Editing a nanobody against Escherichia coli NrdI

The target is the protein NrdI from Escherichia coli O7:K1: MSQLVYFSSSSENTQRFIERLGLPAVRIPLNERERIQVDEPYILIVPSYGGGGTTGAVPRQVIRFLNDEHNRALLRGVIASGNRNFGEAYGRAGDVIARKCGVPWLYRFELMGTQSDIENVRKGVTEFWQRQPQNA

The starting binder is a nanobody, numbered sequentially along its chain rather than by an antibody scheme: EVQLLESGGGEVQPGGSLRLSCAASGFTISSYEMHWYRQAPGKQREWVSTIYTSGDTNYAESVKGRFTISRDNAKNTLYLQMSSLRAEDTAVYYCARGDESNNFPSVWGQGTLVTVKP

Backbone model:
């Protein structure tokens, strides 16, 4: 079964999305001094920071998590949330991570996501892993 | 019905080049996020590249600088220009379709085999 890894700010919007999604997920800690390592391939779900600019879009906790080469090697895709009030920059953390880590930007949604977003992501994540070979 | 058909695979020497094509039917290719994936024997399918509706592109780290994704909207065809090919590029290559907000691949082609001989 695929693993989800996520970060949620103190606003807890991403946390609420994860709870509604109903899939097993590992949270990247808010405390920047705490570190985690994952041991399975995963999809990352993150909020975007910043007011539509390029600087600071990716939360520092996510940057630290991905700077660990072990964690980065297991990343298979990114899902990002944002706010459409930032126009074409909405969900920019997803674009930054996808380009820097060489993985696909699989989905984007606003804030806590709509029911349609929940359904789309649940289906997409489940099917994404079901299409992978069992053994190399 | 919605279909994707890849072609252009074959055998090539290391350092060689190939261009893969993906003919789309049943939808307009420029209205969708389009992807290339590949799968080597016994390995997981891996993402290679995406072209977004805007025309912007992104690549897996392993292929950056060697592969170029493009499309010809008049022919409704997606392309992957591959150069500086290596043995590890040997795989079946698939094109796949996504959407602006939803890029989980929902439609796949049958694939075309690329073999890079040692």
């Amino acid at each position: 079964m695929s693993q989800l890894v996520y970060f949620s700010s103190s606003s807890e919007n991403t946390q609420r999305f994860i709870e509604r999604l109903g899939l097993p997920a590992v949270r990247i800690p808010l405390n920047e001094r705490e570190r985690i390592q994952v041991d399975e391939p995963y999809i990352l779900i993150v909020p975007s920071y910043g007011g539509g600019g390029t600087t600071g879009a990716v939360p520092r906790q996510v940057i630290r998590f991905l700077n660990d080469e072990h964690n980065r090697a297991l990343l298979r895709g990114v899902i990002a949330s944002g706010n459409r009030n930032f126009g074409e920059a909405y969900g920019r953390a997803g674009d930054v991570i996808a380009r820097k880590c060489g993985v696909p930007w699989l989905y984007r949604f606003e804030l806590m996501g709509t029911q349609s977003d929940i359904e789309n992501v649940r289906k997409g994540v489940t099917e994404f892993w079901q299409r992978q070979p069992q053994n190399a | 019905e919605v279909q994707l058909l890849e072609s252009g695979g074959g055998e090539v020497q290391p350092g060689g080049s190939l261009r893969l094509s993906c003919a789309a039917s049943g939808f307009t290719i420029s209205s969708y996020e389009m992807h290339w994936y590949r799968q080597a024997p016994g390995k997981q399918r891996e993402w290679v590249s995406t072209i977004y509706t805007s025309g912007d592109t992104n690549y897996a780290e392993s292929v950056k600088g060697r592969f170029t994704i493009s499309r010809d909207n008049a022919k409704n065809t997606l392309y992957l220009q591959m150069s500086s090919l290596r043995a590890e590029d040997t795989a079946v290559y698939y094109c796949a379709r996504g959407d602006e907000s939803n890029n989980f691949p929902s439609v796949w082609g049958q694939g075309t085999l690329v073999t890079v001989k040692p």

Every structure and outcome here is a computed prediction, and none is measured in an assay.

1. What does S54N+G98S+S101N do to the starting design? Predicted affinity increases, and this mutant becomes the best design so far. In the binder's CDR3 loop, Ser101 makes a backbone-to-backbone hydrogen bond with Arg108, on a strand of the target. Asn101 keeps that bond and adds another hydrogen bond to the same arginine. Binder positions 54, in CDR2, and 98, in CDR3, have no lasting contact with the target before or after. The new bond is the visible difference, but the other edits could influence loop shape, so none can take the credit alone. All three are carried forward.

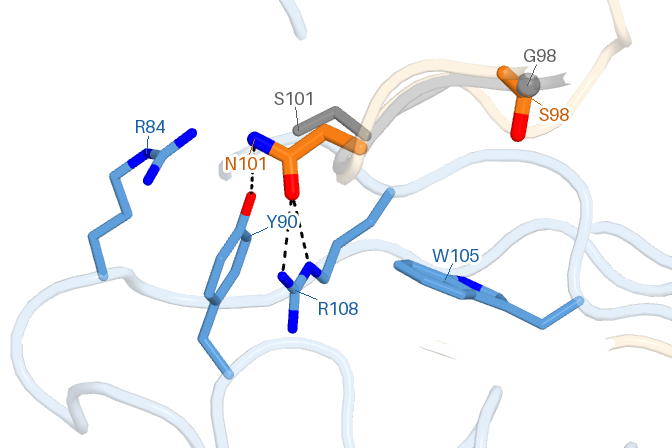
The S101N and G98S edits near target Arg84, Tyr90, Trp105 and Arg108, with old side chains in gray, new ones in orange and target residues in blue. Dashes in these pictures mark polar contacts in a single prediction; the description keeps to bonds found in a majority of the models.

2. How does D56S, in CDR2, compare with the best design so far? Predicted binding is about the same. The binder's Asp56 forms a salt bridge with Arg99, on a target helix, and Ser56 replaces it with a hydrogen bond. A small neutral polar group appears to serve this arginine about as well as a negative charge does. The edit is not kept.

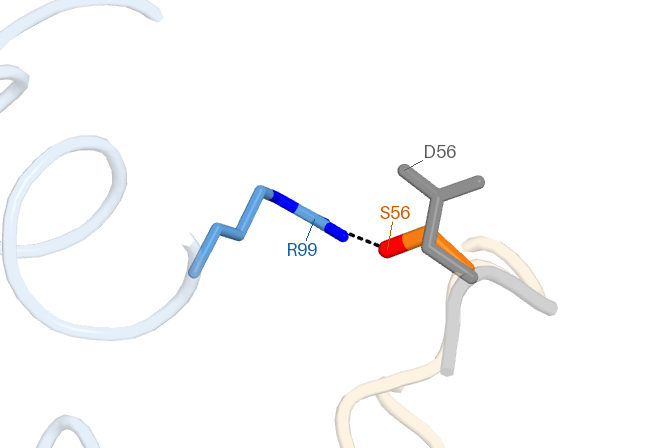
The D56S edit beside target Arg99.

3. What follows from N58L+F104N? Predicted affinity decreases sharply, and both edits are dropped. In CDR2, the binder's Asn58 hydrogen bonds to the backbone of target Ala98 and Val103 and rests against Arg99. In CDR3, Phe104 nestles among target Ile79, Leu106, Tyr107, Gly124, Val125 and Phe128, while its backbone bonds to that of Leu106. The mutant cannot be placed reliably on the target, so its contacts are unknown. Either edit could be responsible: leucine has no side-chain group for hydrogen bonding, and asparagine is a small, polar substitute for a ring in a largely hydrophobic patch.

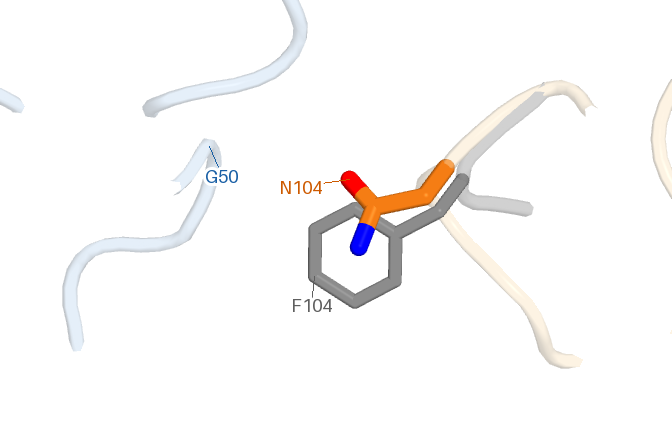
The F104N edit with target Gly50, the old binder laid onto the new pose.

4. How does the CDR3 pair E100G+P105A fare? Predicted binding is weaker, so the best design so far stands. Binder position 100 only grazes target Arg108, whether it holds glutamate or glycine, and neither Pro105 nor Ala105 has a persistent partner on the target. Elsewhere, the binder's Gln44 gains contacts with target Gln132 and Pro133. These contacts do not explain the loss. Adding a glycine while removing a proline may make the loop more flexible and costlier to order, but the two effects cannot be separated here.

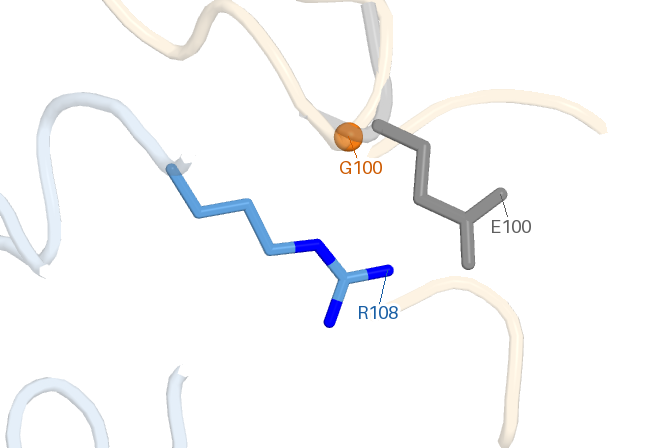
The E100G edit beside target Arg108.

5. What happens when E100Q swaps an acid for an amide of similar size? Predicted affinity is essentially unchanged, and the edit is set aside. The binder's Glu100 makes only glancing contact with target Arg108, and Gln100 brushes Arg108 and Trp105. Framework residues Gln39, Gly42 and Gln44 pick up contacts along the target's tail, from Arg131 to Pro133, without a net benefit. The negative charge at binder position 100 seems to contribute little.

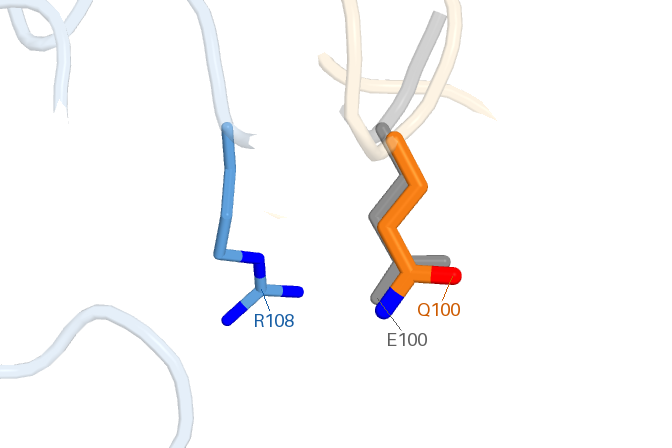
The E100Q edit beside target Arg108.

6. What is the effect of D56W+N101A+F104I? This mutant has far weaker predicted binding and is discarded. Before the edits, binder Asp56 pairs with the charge of target Arg99, binder Asn101 hydrogen bonds to target Arg108, and binder Phe104 occupies the hydrophobic patch. Afterward, no dependable arrangement of the complex emerges. Tryptophan cannot form the salt bridge, alanine has no polar side chain, and isoleucine is hydrophobic but lacks the ring's broad, flat face. With three contact positions altered together, this mutant alone cannot show which matters most.

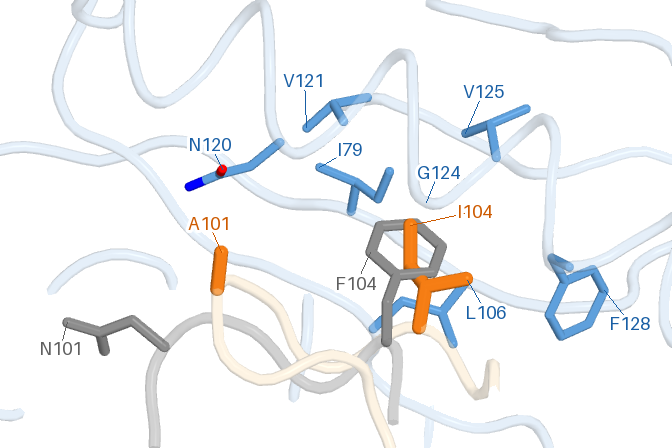
The F104I and N101A edits, with target residues including Ile79, Leu106, Val125 and Phe128.

7. Where does N101E leave the design? Predicted affinity decreases, and Asn101 stays. The binder's Glu101 retains the backbone bond with target Arg108 and replaces the additional hydrogen bond with a salt bridge. Elsewhere, however, binder Phe104 loses its backbone bond to target Leu106, and binder Arg45 comes against the like-charged target Arg131. Binder Gln39 also gains a contact with target Pro133. One possible reading is that a third acid in a row, after the binder's Asp99 and Glu100, strains the loop and shifts how the nanobody sits. A new salt bridge does not guarantee a better interface overall.

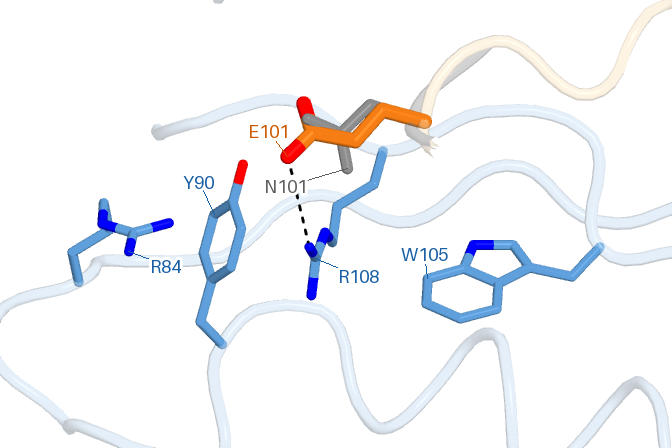
The N101E edit near target Arg84, Tyr90, Trp105 and Arg108.

8. What does Y59D, in CDR2, bring? Predicted binding holds about level, and the edit is not retained. Both Tyr59 and Asp59 of the binder barely reach target Gly102. New hydrogen bonds link binder Gln39 to the backbone of target Gln132, and the backbone of binder Glu61 to that of target Gly102, with no evident gain. Position 59 probably tolerates so different a side chain because it lies at the fringe of the interface.

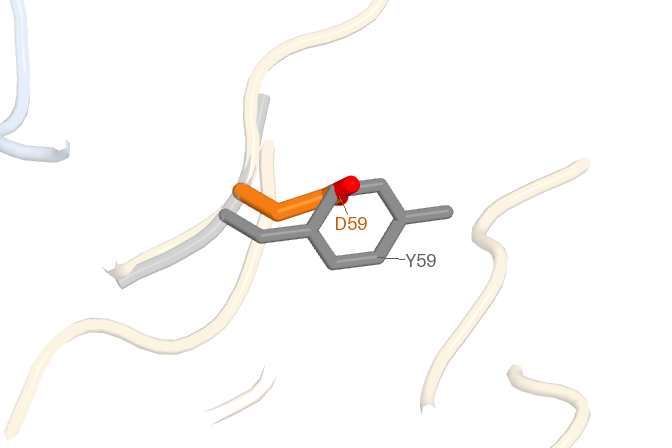
The Y59D edit, with no target residue close enough to be drawn.

9. How does the design respond to D56S+F104I? There is a large decrease in predicted affinity, and neither edit is kept. The best design so far has binder Asp56 paired with target Arg99 and binder Phe104 seated in the hydrophobic patch, whereas the mutant's placement is too uncertain for contacts to be read. Since D56S alone makes little difference in mutant 2, F104I is the likely cause. Hydrophobicity alone seems insufficient here: isoleucine branches close to the backbone and may not span the surface from target Leu106 to Phe128 as the ring does. That would also fit mutants 3 and 6.

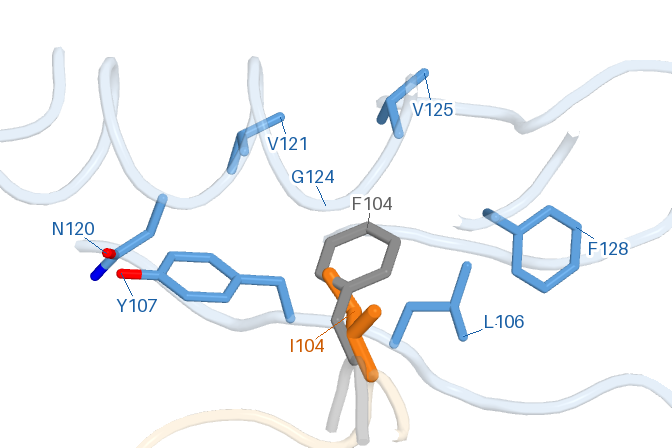
The F104I edit, with target residues including Leu106, Tyr107, Val125 and Phe128.

10. What comes of removing a side chain with N101G? Predicted affinity stays much as it is, and the design keeps Asn101. The binder's Gly101 preserves the backbone bond with target Arg108 and gives up the additional hydrogen bond, which suggests that the latter is dispensable. Framework Gln44 and Tyr94 gain hydrogen bonds to target Phe128 and Asn135, respectively, and these might offset some loss. The backbone bond between binder Phe104 and target Leu106 disappears here too, so its absence alone is unlikely to explain mutant 7.

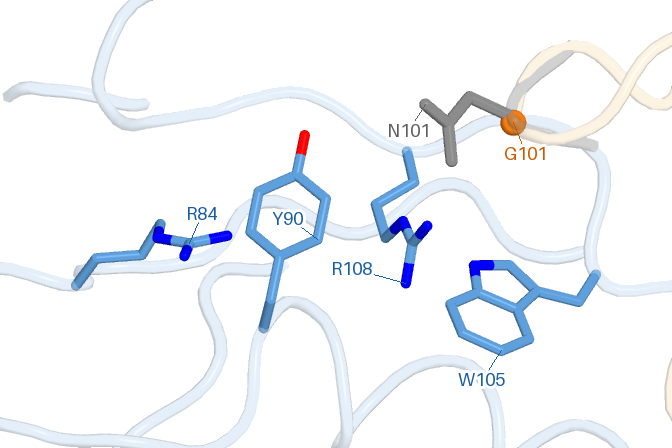
The N101G edit near target Arg84, Tyr90, Trp105 and Arg108.

11. How does E33D+N101Y+N103P turn out? Predicted binding is much weaker, and all three edits are left behind. Glu33, in the binder's CDR1, only skims target Trp105, and binder Asn101 bonds to target Arg108. Asn103, in CDR3, lies against target Trp105 and Leu106 and hydrogen bonds to the backbone of each. The mutant yields no trustworthy model of the complex. Proline is a plausible culprit, since it lacks a backbone NH and restricts the chain just where it pairs with target Leu106. The bulky tyrosine or the shorter acid may also contribute.

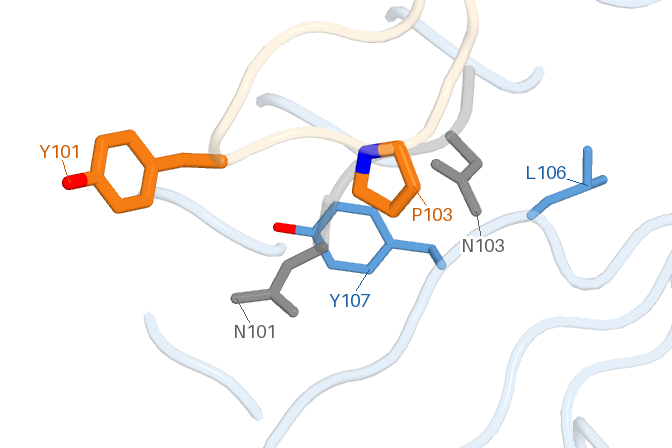
The N101Y and N103P edits with target Leu106 and Tyr107, the old binder laid onto the new pose.

12. What does E33N do on its own? Predicted binding is stronger, making this the best design so far, and Asn33 is carried forward. The binder's Glu33 has only a marginal contact with target Trp105, and Asn33 has no consistent contact at all, so direct interactions do not account for the gain. Removing a negative charge from the edge of the interface might lower the cost of shedding water or help the acidic CDR3 settle, but both ideas are conjecture.

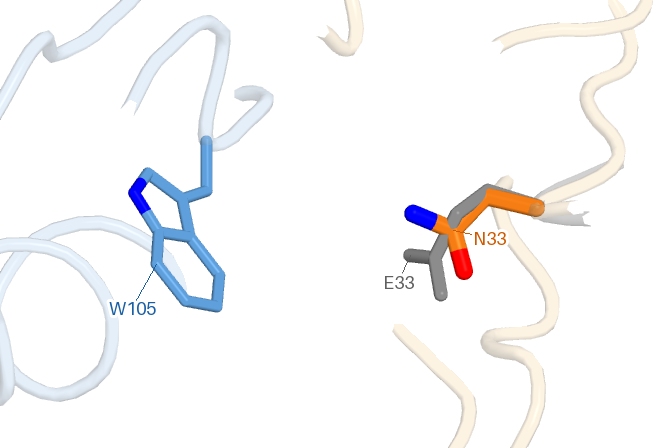
The E33N edit near target Trp105.

13. What is the result of E100G+N103P? Predicted affinity decreases steeply, and the pair is rejected. In the model of the best design so far, binder Glu100 now forms a salt bridge with target Arg108, while binder Asn103 still bonds to the backbone of target Trp105 and Leu106. The mutant finds no convincing position on the target. It shares N103P with mutant 11, which strengthens the suspicion that proline disrupts the backbone pairing, although neither mutant tests that edit alone.

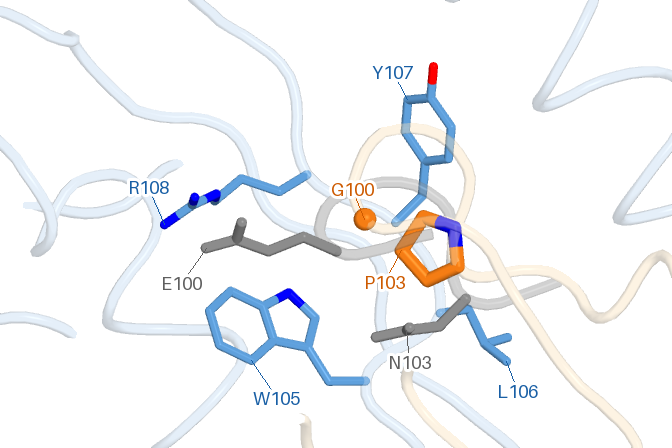
The N103P and E100G edits along target Trp105, Leu106, Tyr107 and Arg108.

14. How does S31K+E100G compare with the best design so far? Predicted affinity increases, and both edits are adopted. Binder position 31, in CDR1, has no regular contact with the target as either serine or lysine. The binder's Gly100 gives up the salt bridge with target Arg108, while neighboring Asn101 now lies against that arginine. Binder Asn58 also loses its hydrogen bond to target Val103. The contacts offer no clear explanation, though a closer fit at position 101 or a more positive overall charge could help. Neither edit is isolated, but the salt bridge is evidently expendable in this setting, which turns suspicion toward P105A in mutant 4 and N103P in mutant 13.

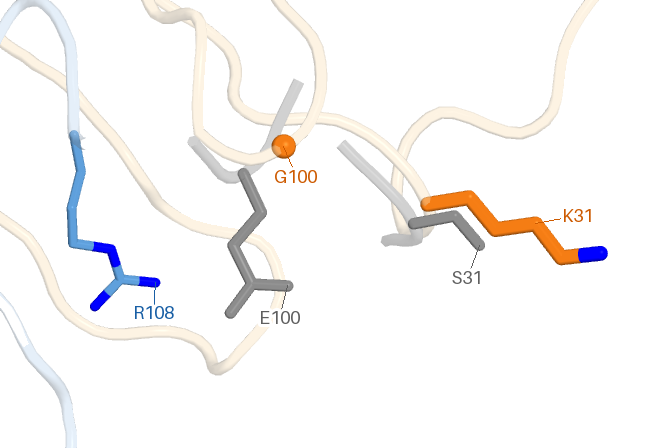
The E100G and S31K edits, with target Arg108.

15. What happens when N101S restores the starting residue? Predicted binding shows no real change, and Asn101 remains. The binder's Ser101 keeps both the backbone bond and the close packing with target Arg108 but loses the additional hydrogen bond. Framework Arg45 and Trp108 gain hydrogen bonds to the backbone of target Gln132 and Gln134, respectively. As with glycine, the backbone contact seems to be enough, a further reason not to assign the gain in mutant 1 to S101N alone.

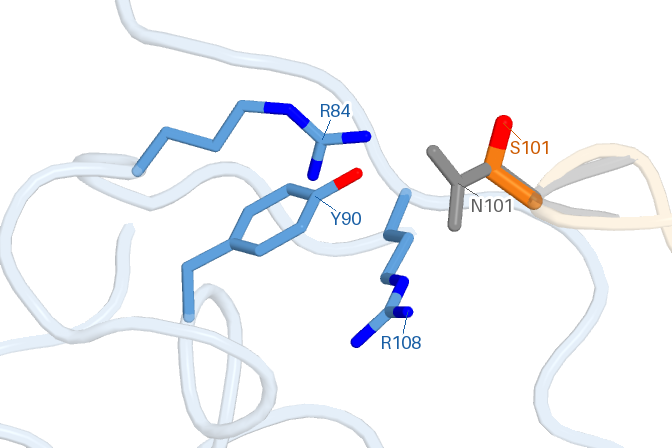
The N101S edit near target Arg84, Tyr90 and Arg108.

16. What does N103F do in CDR3? Predicted affinity increases slightly, and the edit is kept. The binder's Asn103 hydrogen bonds to the backbone of target Trp105 and rests on Leu106. Phe103 gives up that bond but lies against target Trp105, Leu106 and Tyr107, and it preserves the backbone pairing with Leu106. Binder Glu61 also gains a backbone bond with target Gly102. Broader contact with these aromatic and aliphatic residues probably repays the lost polar bond with a little to spare, and phenylalanine, unlike proline, leaves the backbone NH available.

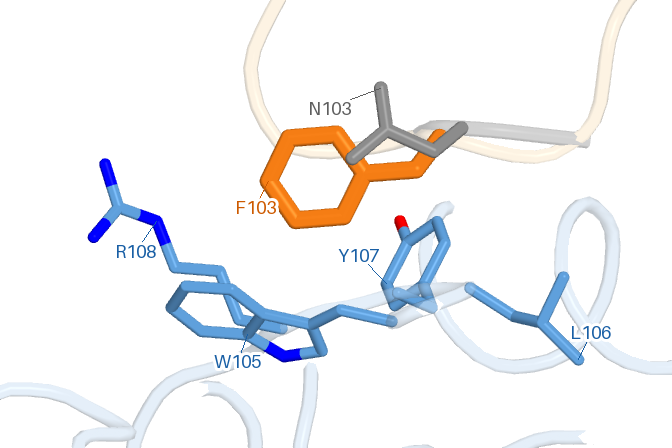
The N103F edit along target Trp105, Leu106, Tyr107 and Arg108.

The best design overall is mutant 16, which carries S31K+E33N+S54N+G98S+E100G+S101N+N103F. Its interface is modelled with confidence, and its predicted binding is far stronger than that of the starting design.

Its sequence is: EVQLLESGGGEVQPGGSLRLSCAASGFTISKYNMHWYRQAPGKQREWVSTIYTNGDTNYAESVKGRFTISRDNAKNTLYLQMSSLRAEDTAVYYCARSDGNNFFPSVWGQGTLVTVKP

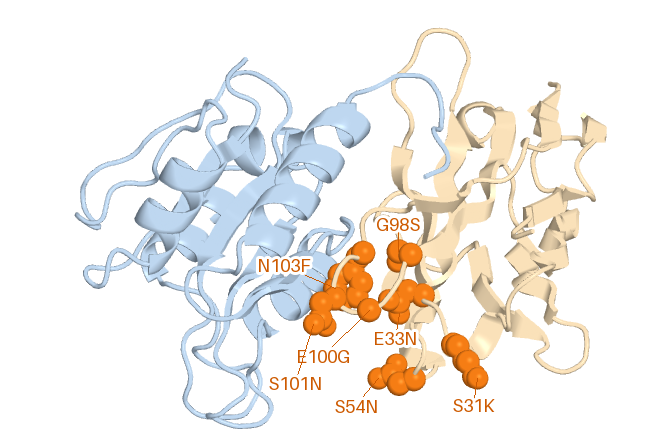
The whole final complex, with the target in pale blue, the binder in pale orange and the side chains that differ from the start as orange spheres.

Against NrdI, the predictions favor a CDR3 that runs alongside target residues Trp105 to Arg108, pairing its backbone with Arg108 through binder position 101 and with Leu106 through positions 103 and 104. They most clearly favor phenylalanine at 104, against the patch formed by target Ile79, Leu106, Tyr107, Gly124, Val125 and Phe128. At binder position 103, phenylalanine has a slight edge over asparagine. Position 101 accepts the small neutral residues asparagine, serine and glycine, and position 100 does not need an acid. In CDR1, asparagine is preferred to glutamate at 33.

Around this core, binder Trp47 covers target Gly102 to Pro104, binder Thr57, Asn58 and Lys64 engage target Arg99, and several framework residues meet the target's tail. None of these is edited alone, so their individual worth is unknown. Binder position 56 accepts aspartate or serine, and position 59 tyrosine or aspartate.

The predictions argue against glutamate at binder position 101 and, on the evidence of combined edits, against isoleucine or asparagine at 104, proline at 103 and, more tentatively, the loss of Pro105. They favor preserving the aromatic fit and backbone pairing of CDR3 over adding salt bridges to the target's arginines or extra contacts with its tail.